Mutating a minibinder against a DUF2786 domain-containing protein

The target is a DUF2786 domain-containing protein from unclassified Bacteroidota.

Target sequence: MSFSSPTPDLDKIRETLKKLAVLAKRGEENERQTALGLLQRILQKYNLSISDLKDTDLKEREFNFTSRDNLTILSQCIWSLNPDAQVSFDLGKNKVYVKLKSSEYIEIIEKFLYYYPLYEKEKMKLMLAFICKHGLTTITSDKCDNKENNMSNEEVKQVVLMMSGMEKGSFSTTRKMIERGKK

Starting binder: MIIFTMSKKGLQAKNGREYIKPIIRKAILQIRENNDETEEGYEMLIEQFEGFGVSEDELREIIDEVLDELDS

Modelled complex:
Amino acid sequence: MSFSSPTPDLDKIRETLKKLAVLAKRGEENERQTALGLLQRILQKYNLSISDLKDTDLKEREFNFTSRDNLTILSQCIWSLNPDAQVSFDLGKNKVYVKLKSSEYIEIIEKFLYYYPLYEKEKMKLMLAFICKHGLTTITSDKCDNKENNMSNEEVKQVVLMMSGMEKGSFSTTRKMIERGKK
Amino acid sequence: MIIFTMSKKGLQAKNGREYIKPIIRKAILQIRENNDETEEGYEMLIEQFEGFGVSEDELREIIDEVLDELDS
């Protein structure tokens, strides 16, 4: 269907930053102020310093995560660029550390921002498929979601396809309750 | 505070269990130093490594091996 998205060209972004840095130093006053403002916004967006524009050496980069799903997807984004990367996980502070070049750091951020929302959408579809497959809803509506009838036909087809791949479990309230009496 | 370092290449190696066991040993030692020897501390470790594709059964075996070695 669609070609893999036209992601930003990281090399062009780096070259743009270098050009802006030169203009910020040597342009006429109005040009320098405009270039400085653009440079600051781009550097702030990627949490970069001006030294990152000239340095191709590895620097330790830090990421924060808010969930284990965040962490898993982030680590896969990192390892998609370099499977050898030694990634340090600090589960107590919810931080990840890894040595990256500036171009790699930017690419990982862009990948995560692209893929994580897609993952969240698929996870929600999976939850709906599970609820529908196992009859967990108490709603009399024949749709999987009576409050959110805004699902597209394509989304409904995807949920139904997920359901077809699931095994149907059987829950029984007649499971033995002998253990509840042992105390 | 649980800190560990690993790569995907190590996780996927033929001898991945030998790669993972020292990492798990280090994590267990940190759990002990923090006095977090609770079921929650070990379950957090298991859940994270399951996210990286290691089975729960294998993780519990490795944890048991490490605990036996540390207590012997």

Every structure and binding effect here is a model's prediction, plausible at best, and none has been measured.

The first variant changes binder Phe4 to Gln and Ser7 to Thr. Phe4 rests against target Phe89 and Leu91 and hydrogen bonds to the Phe89 backbone, while Ser7 touches target Asp84. The result is a large predicted loss, and the model cannot place the binder reliably. Polar Gln may suit that greasy patch poorly, though Thr could also be responsible. The starting binder remains the working design.

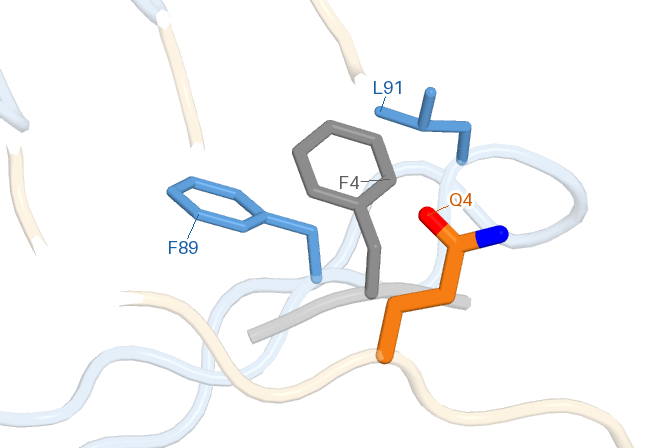
Phe4 to Gln beside target Phe89 and Leu91, with the old side chain gray, the new one orange and target residues blue. These views use one predicted model apiece and draw its polar contacts as dashes; only those that persist from model to model count as bonds in the text.

Next come Met6 to Leu and Gly51 to Ala. Met6 lies against target Trp79 and Phe89 and pairs its backbone with Val87; Gly51 grazes target Thr72. Computed binding goes up, and this becomes the working design. Both positions keep their contacts, while binder Lys9 adds packing with target Asp84, Gln48 a hydrogen bond to Thr72, and Phe52 contact with Ser75. Leu may fit the aromatics better, or Ala may steady its helix.

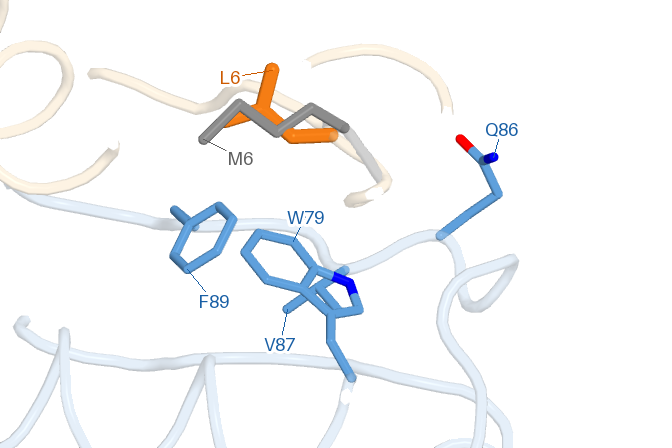
Met6 to Leu with target Trp79, Val87 and Phe89.

Another variant takes Lys9 to Asp and Gln48 to Glu. Lys9 has a salt bridge with target Asp84 and a backbone bond to Pro83, and Gln48 touches target Leu71 and Thr72. By the model, it is far less likely to bind, so it is dropped. No dependable complex emerges. Asp9 would plausibly repel Asp84, but the charge added at 48 may matter too.

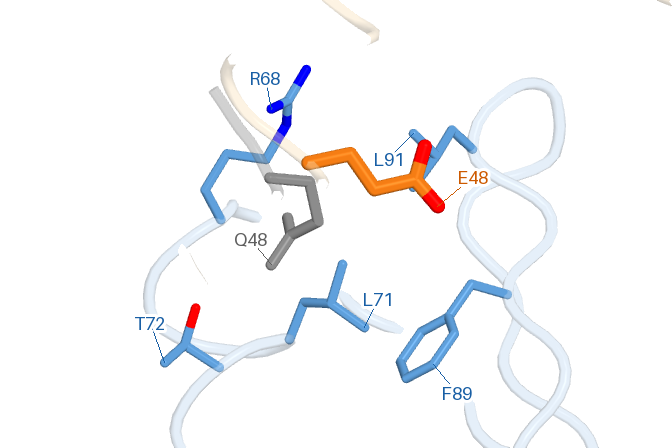
Gln48 to Glu, overlaid on the earlier design's pose, near target Arg68, Leu71 and Thr72.

Gln48 to Glu is then paired with Lys8 to Tyr. Lys8 leans on target Trp79 and Pro83, and Gln48 still meets Leu71 and Thr72. Computed binding drops sharply, and neither is kept. Tyr8 preserves those contacts, but Glu48 trades its partners for target Leu91 and a salt bridge with Arg68, which binder Met44 stops touching. The new bridge apparently fails to offset the rearrangement or the loss of Lys8.

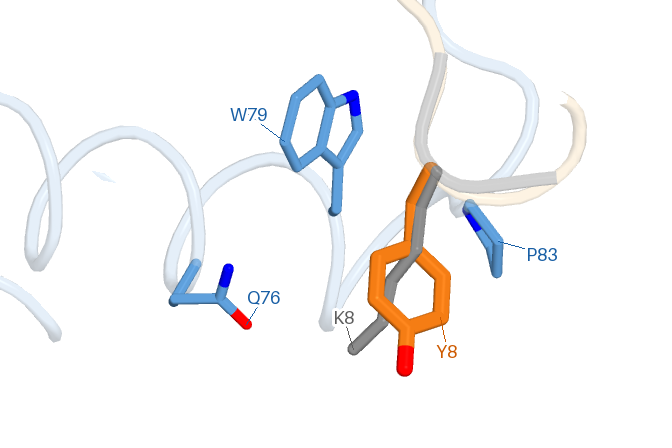
Lys8 to Tyr with target Gln76, Trp79 and Pro83.

Now Phe4, backbone-paired with target Phe89, goes to Pro, and Leu11, which touches target Trp79, goes to Met. This brings a large predicted loss and is discarded. The binder's placement is uncertain, but proline lacks the backbone NH used in strand pairing, making it the likelier culprit.

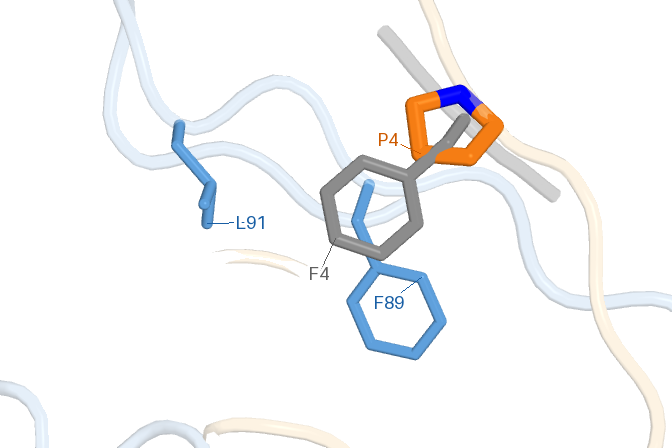
Phe4 to Pro beside target Phe89 and Leu91.

The following variant has Ile3 to Val and Phe52 to Leu. Ile3 touches target Asp90, and Phe52 sits against target Ser75, Trp79 and Phe89. Computed binding goes down, so the working design stands. Val3 holds its contact and binder Ile2 picks up packing with target Leu91, but Leu52 misses Ser75, and the Met44–Arg68 and Gln48–Thr72 contacts across the interface disappear. Leu may be too small here, although Val's share is unknown.

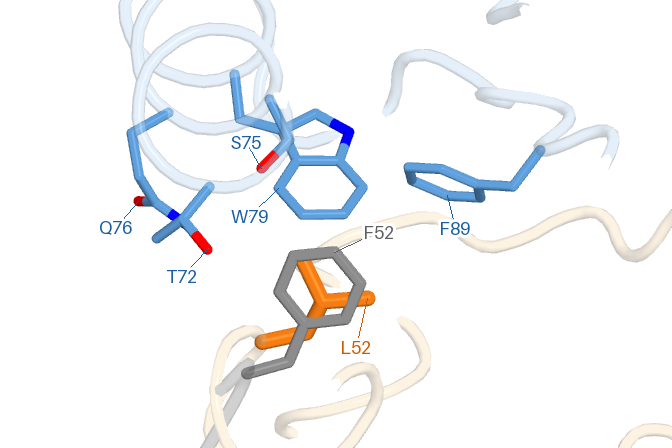
Phe52 to Leu with target Ser75, Trp79 and Phe89.

Three mutations come together: Ile2 to His, Leu6 to Val and Leu11 to Trp. Ile2 bonds to the backbone of target Leu91, and both leucines touch target Trp79. The model finds this variant much less likely to bind, and it is set aside. With no trustworthy structure, one can only guess that shrinking one leucine and enlarging the other spoils the fit around Trp79.

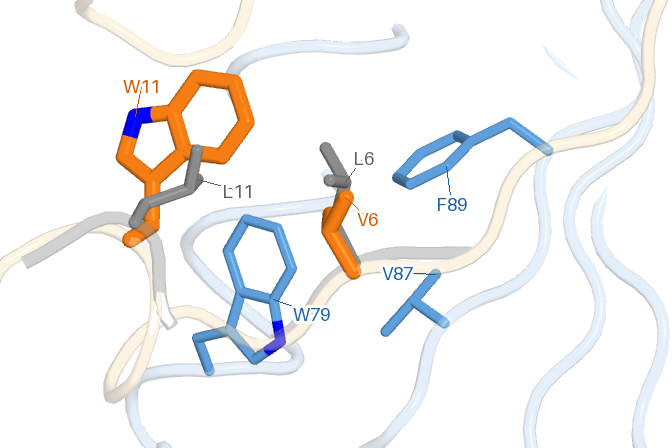
Leu6 to Val and Leu11 to Trp with target Trp79, Val87 and Phe89.

Then Ile2 goes to Leu and Phe52 to Trp. Ile2 has its backbone bond to target Leu91, and Phe52 meets target Ser75, Trp79 and Phe89. The pair gives a predicted gain and forms the new working design. Leu2 adds packing against Leu91, while Trp52 retains all three neighbors and hydrogen bonds to Ser75. A large ring with an NH donor seems suited to an aromatic patch edged by serine, though either mutation could contribute.

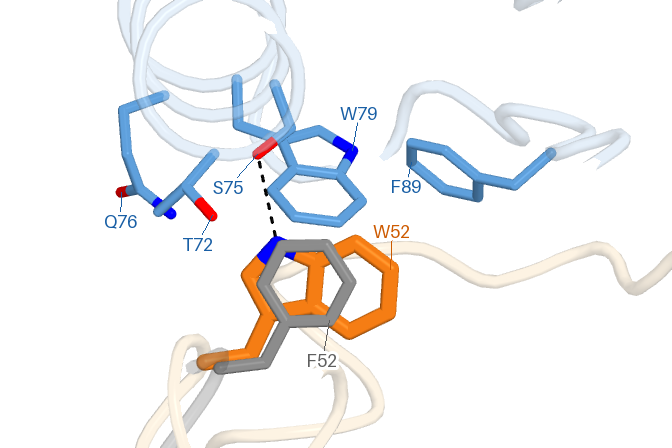
Phe52 to Trp with target Ser75, Trp79 and Phe89.

The next set is Thr5 to Ser, Leu6 to Thr and Gln48 to His. Thr5 runs along target Gln86, Val87 and Ser88, hydrogen bonding to the last; Leu6 touches target Trp79 and Phe89; Gln48 meets target Leu71 and Thr72. Computed binding falls steeply, and all are dropped. The model settles on no clear arrangement. Smaller, more polar residues probably weaken the strand's packing, and His48 may add trouble.

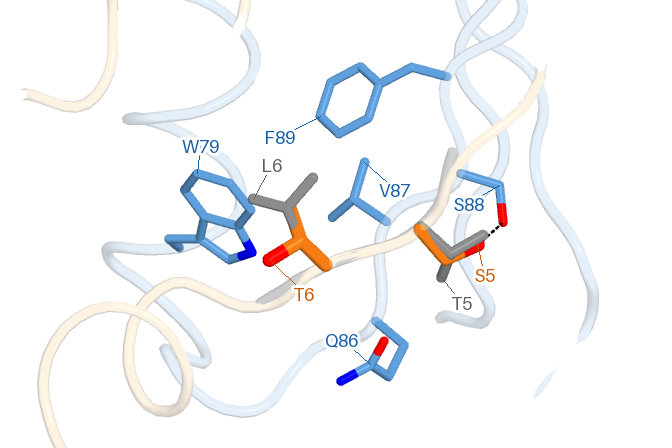
Leu6 to Thr and Thr5 to Ser with target Trp79, Val87, Ser88 and Phe89.

Leu6 to Gln is tried with Ala51 to Phe. Leu6 nestles against target Trp79 and Phe89, whereas Ala51 only brushes target Thr72. A large predicted loss leaves the working design unchanged. No reliable complex is available, but an amide may be unwelcome among those aromatics, and Phe51 may crowd the interface.

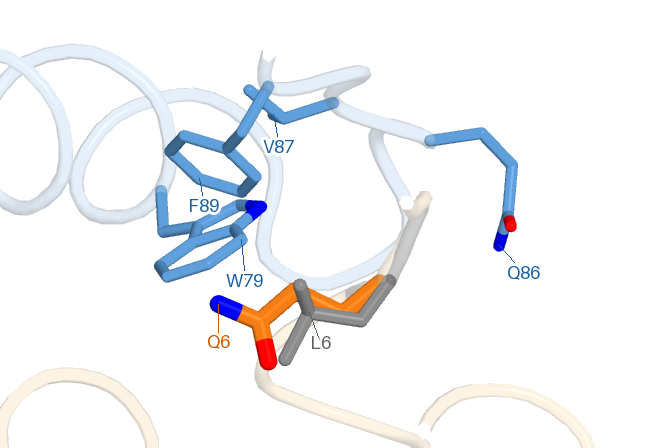
Leu6 to Gln with target Trp79, Val87 and Phe89.

Another variant combines Ser7 to Thr, Leu11 to Glu and Glu50 to Met. Ser7 touches target Asp84, Leu11 touches target Trp79, and Glu50 has no lasting partner on the target. It is far less likely to bind, by the model, and is not kept. Its position is unresolved. A charge against Trp79 is a plausible cause, though Thr7 has now appeared in two large losses.

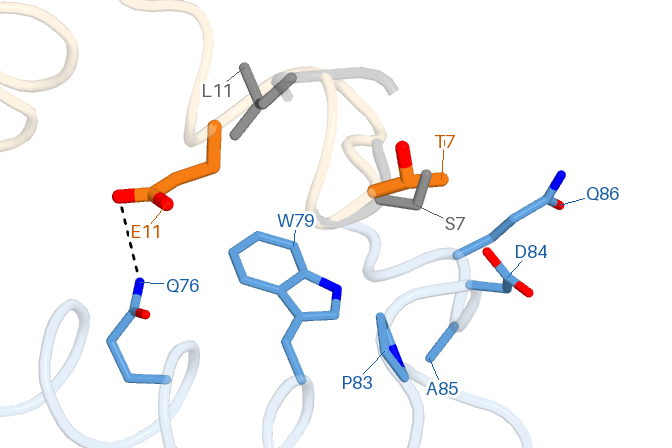
Ser7 to Thr and Leu11 to Glu with target Trp79, Pro83 and Asp84.

Next, Leu2 goes to Ile and Glu47 to Gln. Leu2 contacts target Leu91 by both backbone and side chain, and Glu47 has a salt bridge with target Arg68. Computed binding is essentially unchanged, so the working design stays. Ile2 makes the same contacts, and Gln47 lies against Arg68 with a hydrogen bond. The charge pair looks dispensable when a neutral partner replaces it.

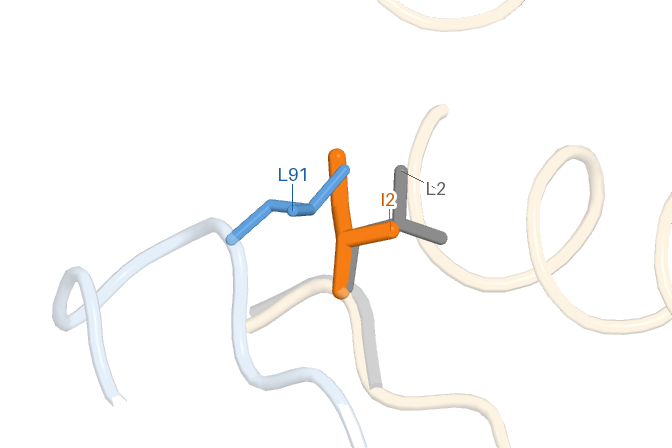
Leu2 to Ile beside target Leu91.

Phe4 to Tyr, Thr5 to Asn and Trp52 to Phe follow. Phe4 touches target Phe89 and Leu91, Thr5 bonds to target Ser88, and Trp52 meets target Ser75, Trp79 and Phe89. They produce a large predicted loss and are discarded. The model offers no convincing placement. Earlier working designs carried Phe52, so suspicion falls more on Tyr's added hydroxyl or Asn's weak preference for strands.

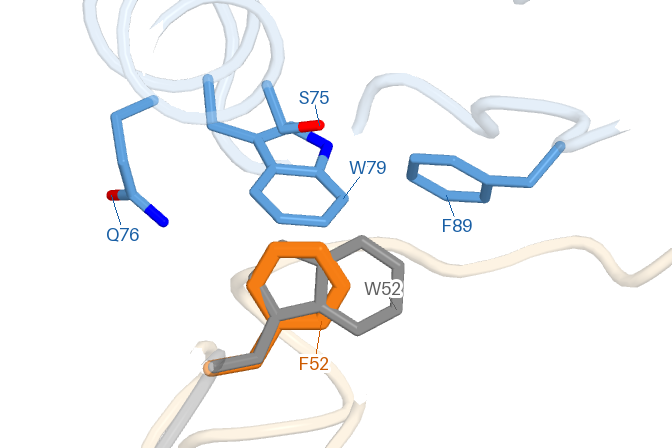
Trp52 to Phe with target Ser75, Trp79 and Phe89.

Then come Leu2 to Glu, Lys9 to Asn and Glu47 to Tyr. Leu2 rests on target Leu91, while Lys9 and Glu47 form salt bridges with target Asp84 and Arg68. Computed binding goes far down, and none is carried forward. There is no dependable structure, but removing both charge pairs while putting a charge beside Leu91 could explain it.

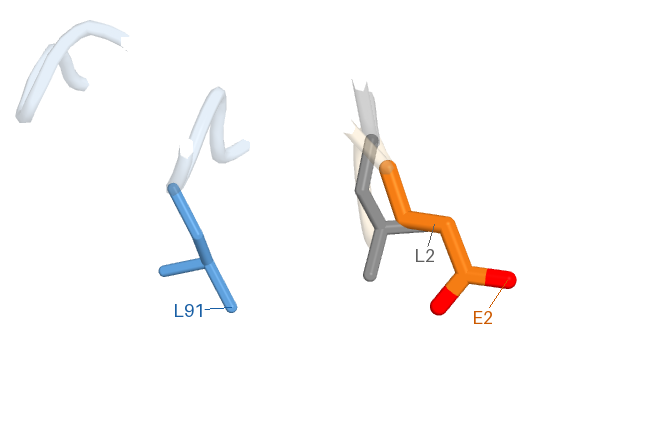
Leu2 to Glu beside target Leu91.

A further variant has Met1 to Ile, Ser7 to Gly and Met44 to Gln. Met1 skims target Asp90 and Lys93, Ser7 touches target Asp84, and Met44 packs with target Arg68 and Leu91, also making a backbone hydrogen bond with Arg68. The model rates binding much less likely, so the working design holds. Ile1 stays marginal, Gly7 and Gln44 make only glancing contacts, and binder Lys9 loses its salt bridge, although Glu47 adds packing with Arg68. Glycine may loosen the loop, and Gln may lack Met's hydrophobic grip.

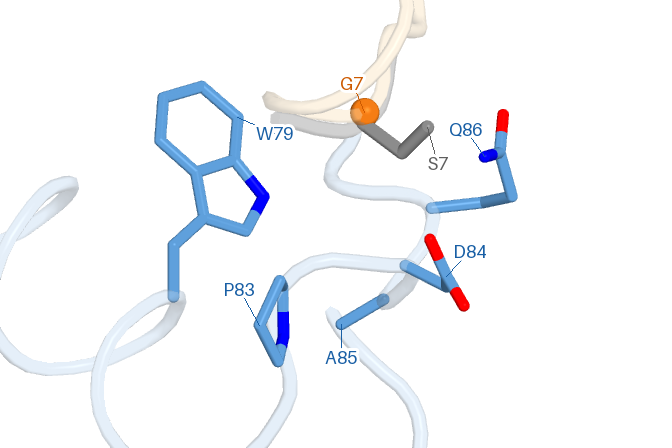
Ser7 to Gly with target Trp79, Pro83 and Asp84.

Now Phe4 goes to Ile and Lys8 to Arg. Phe4 lies on target Phe89 and Leu91; Lys8 hydrogen bonds to target Gln76 and touches Trp79 and Pro83. There is no real predicted change, and the pair is not adopted. Arg8 reproduces Lys's contacts, while Ile4 keeps only the backbone bond to Phe89. Binder Thr5 leaves target Gln86, and Trp52 swaps packing on Ser75 for Leu71. Position 4 apparently needs no ring, perhaps because Ile favors strands.

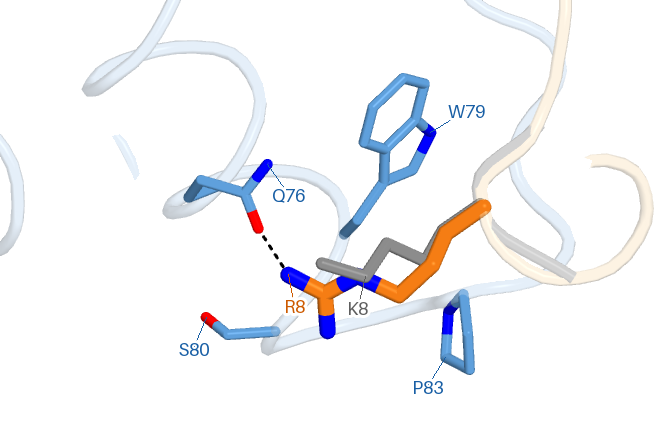
Lys8 to Arg with target Gln76, Trp79 and Pro83.

Leu2 to Ile, Phe4 to Ile and Glu50 to Met are then combined. Leu2 and Phe4 pack and pair backbones with target Leu91 and Phe89 respectively, and Glu50 has no steady target contact. Computed binding goes up, making this the working design. Ile2 keeps its contacts, Ile4 keeps just the backbone bond, and Met50 finds no partner. Packing of binder Thr5 on target Gln86 and Trp52 on Ser75 is lost. The contacts don't explain the gain, and no mutation can be singled out.

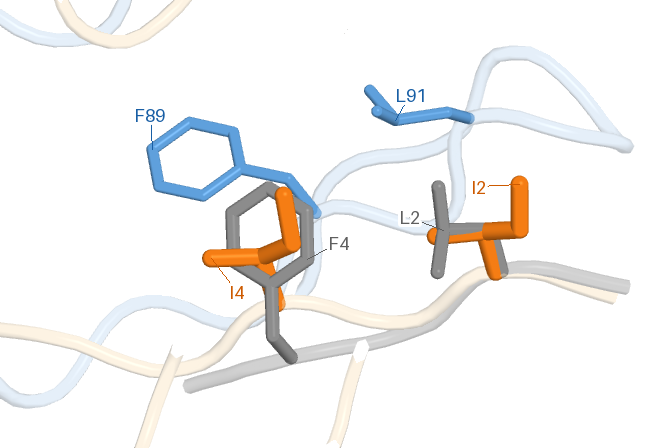
Phe4 to Ile and Leu2 to Ile with target Phe89 and Leu91.

That variant is the best overall, a large predicted gain over the start with a confidently modelled interface. It differs by Ile4, Leu6, Met50, Ala51 and Trp52.

Final binder: MIIITLSKKGLQAKNGREYIKPIIRKAILQIRENNDETEEGYEMLIEQFMAWGVSEDELREIIDEVLDELDS

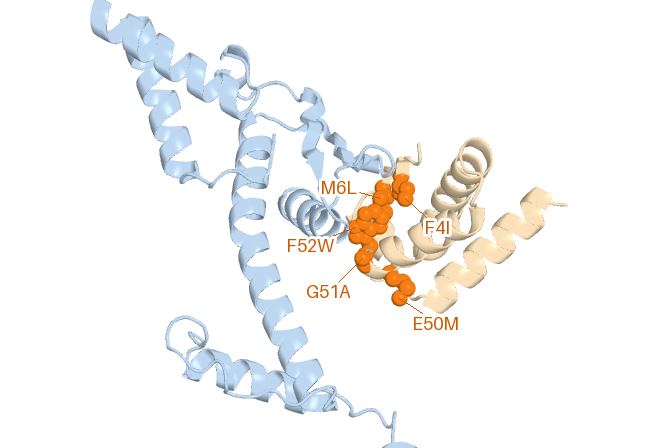
The final complex, with the target pale blue, the binder pale orange and side chains that differ from the start as orange spheres.

The predictions favor a binder that pairs backbones with the target's strand edge, through positions 2, 4 and 6 against Leu91, Phe89 and Val87. They accept Ile or Leu at 2 and Ile or Phe at 4, and retain Thr5 bonded to target Ser88. Around target Trp79 and Phe89, they favor hydrophobic cover from Leu6, Leu11 and Trp52, which also hydrogen bonds to target Ser75.

At the edges, the predictions favor Ser7, Lys or Arg at 8, and Lys9 facing target Asp84. On the binder's helix, they keep Met44 against target Arg68 and Leu91 and neutral Gln48 against Leu71 and Thr72, with Glu or Gln acceptable at 47. They argue against proline in the strand, polar residues at 2, 4, 6 or 11, smaller residues at 6 or 52, and acids at 9 or 48. Since every variant carried several mutations, these preferences are inferred from combinations.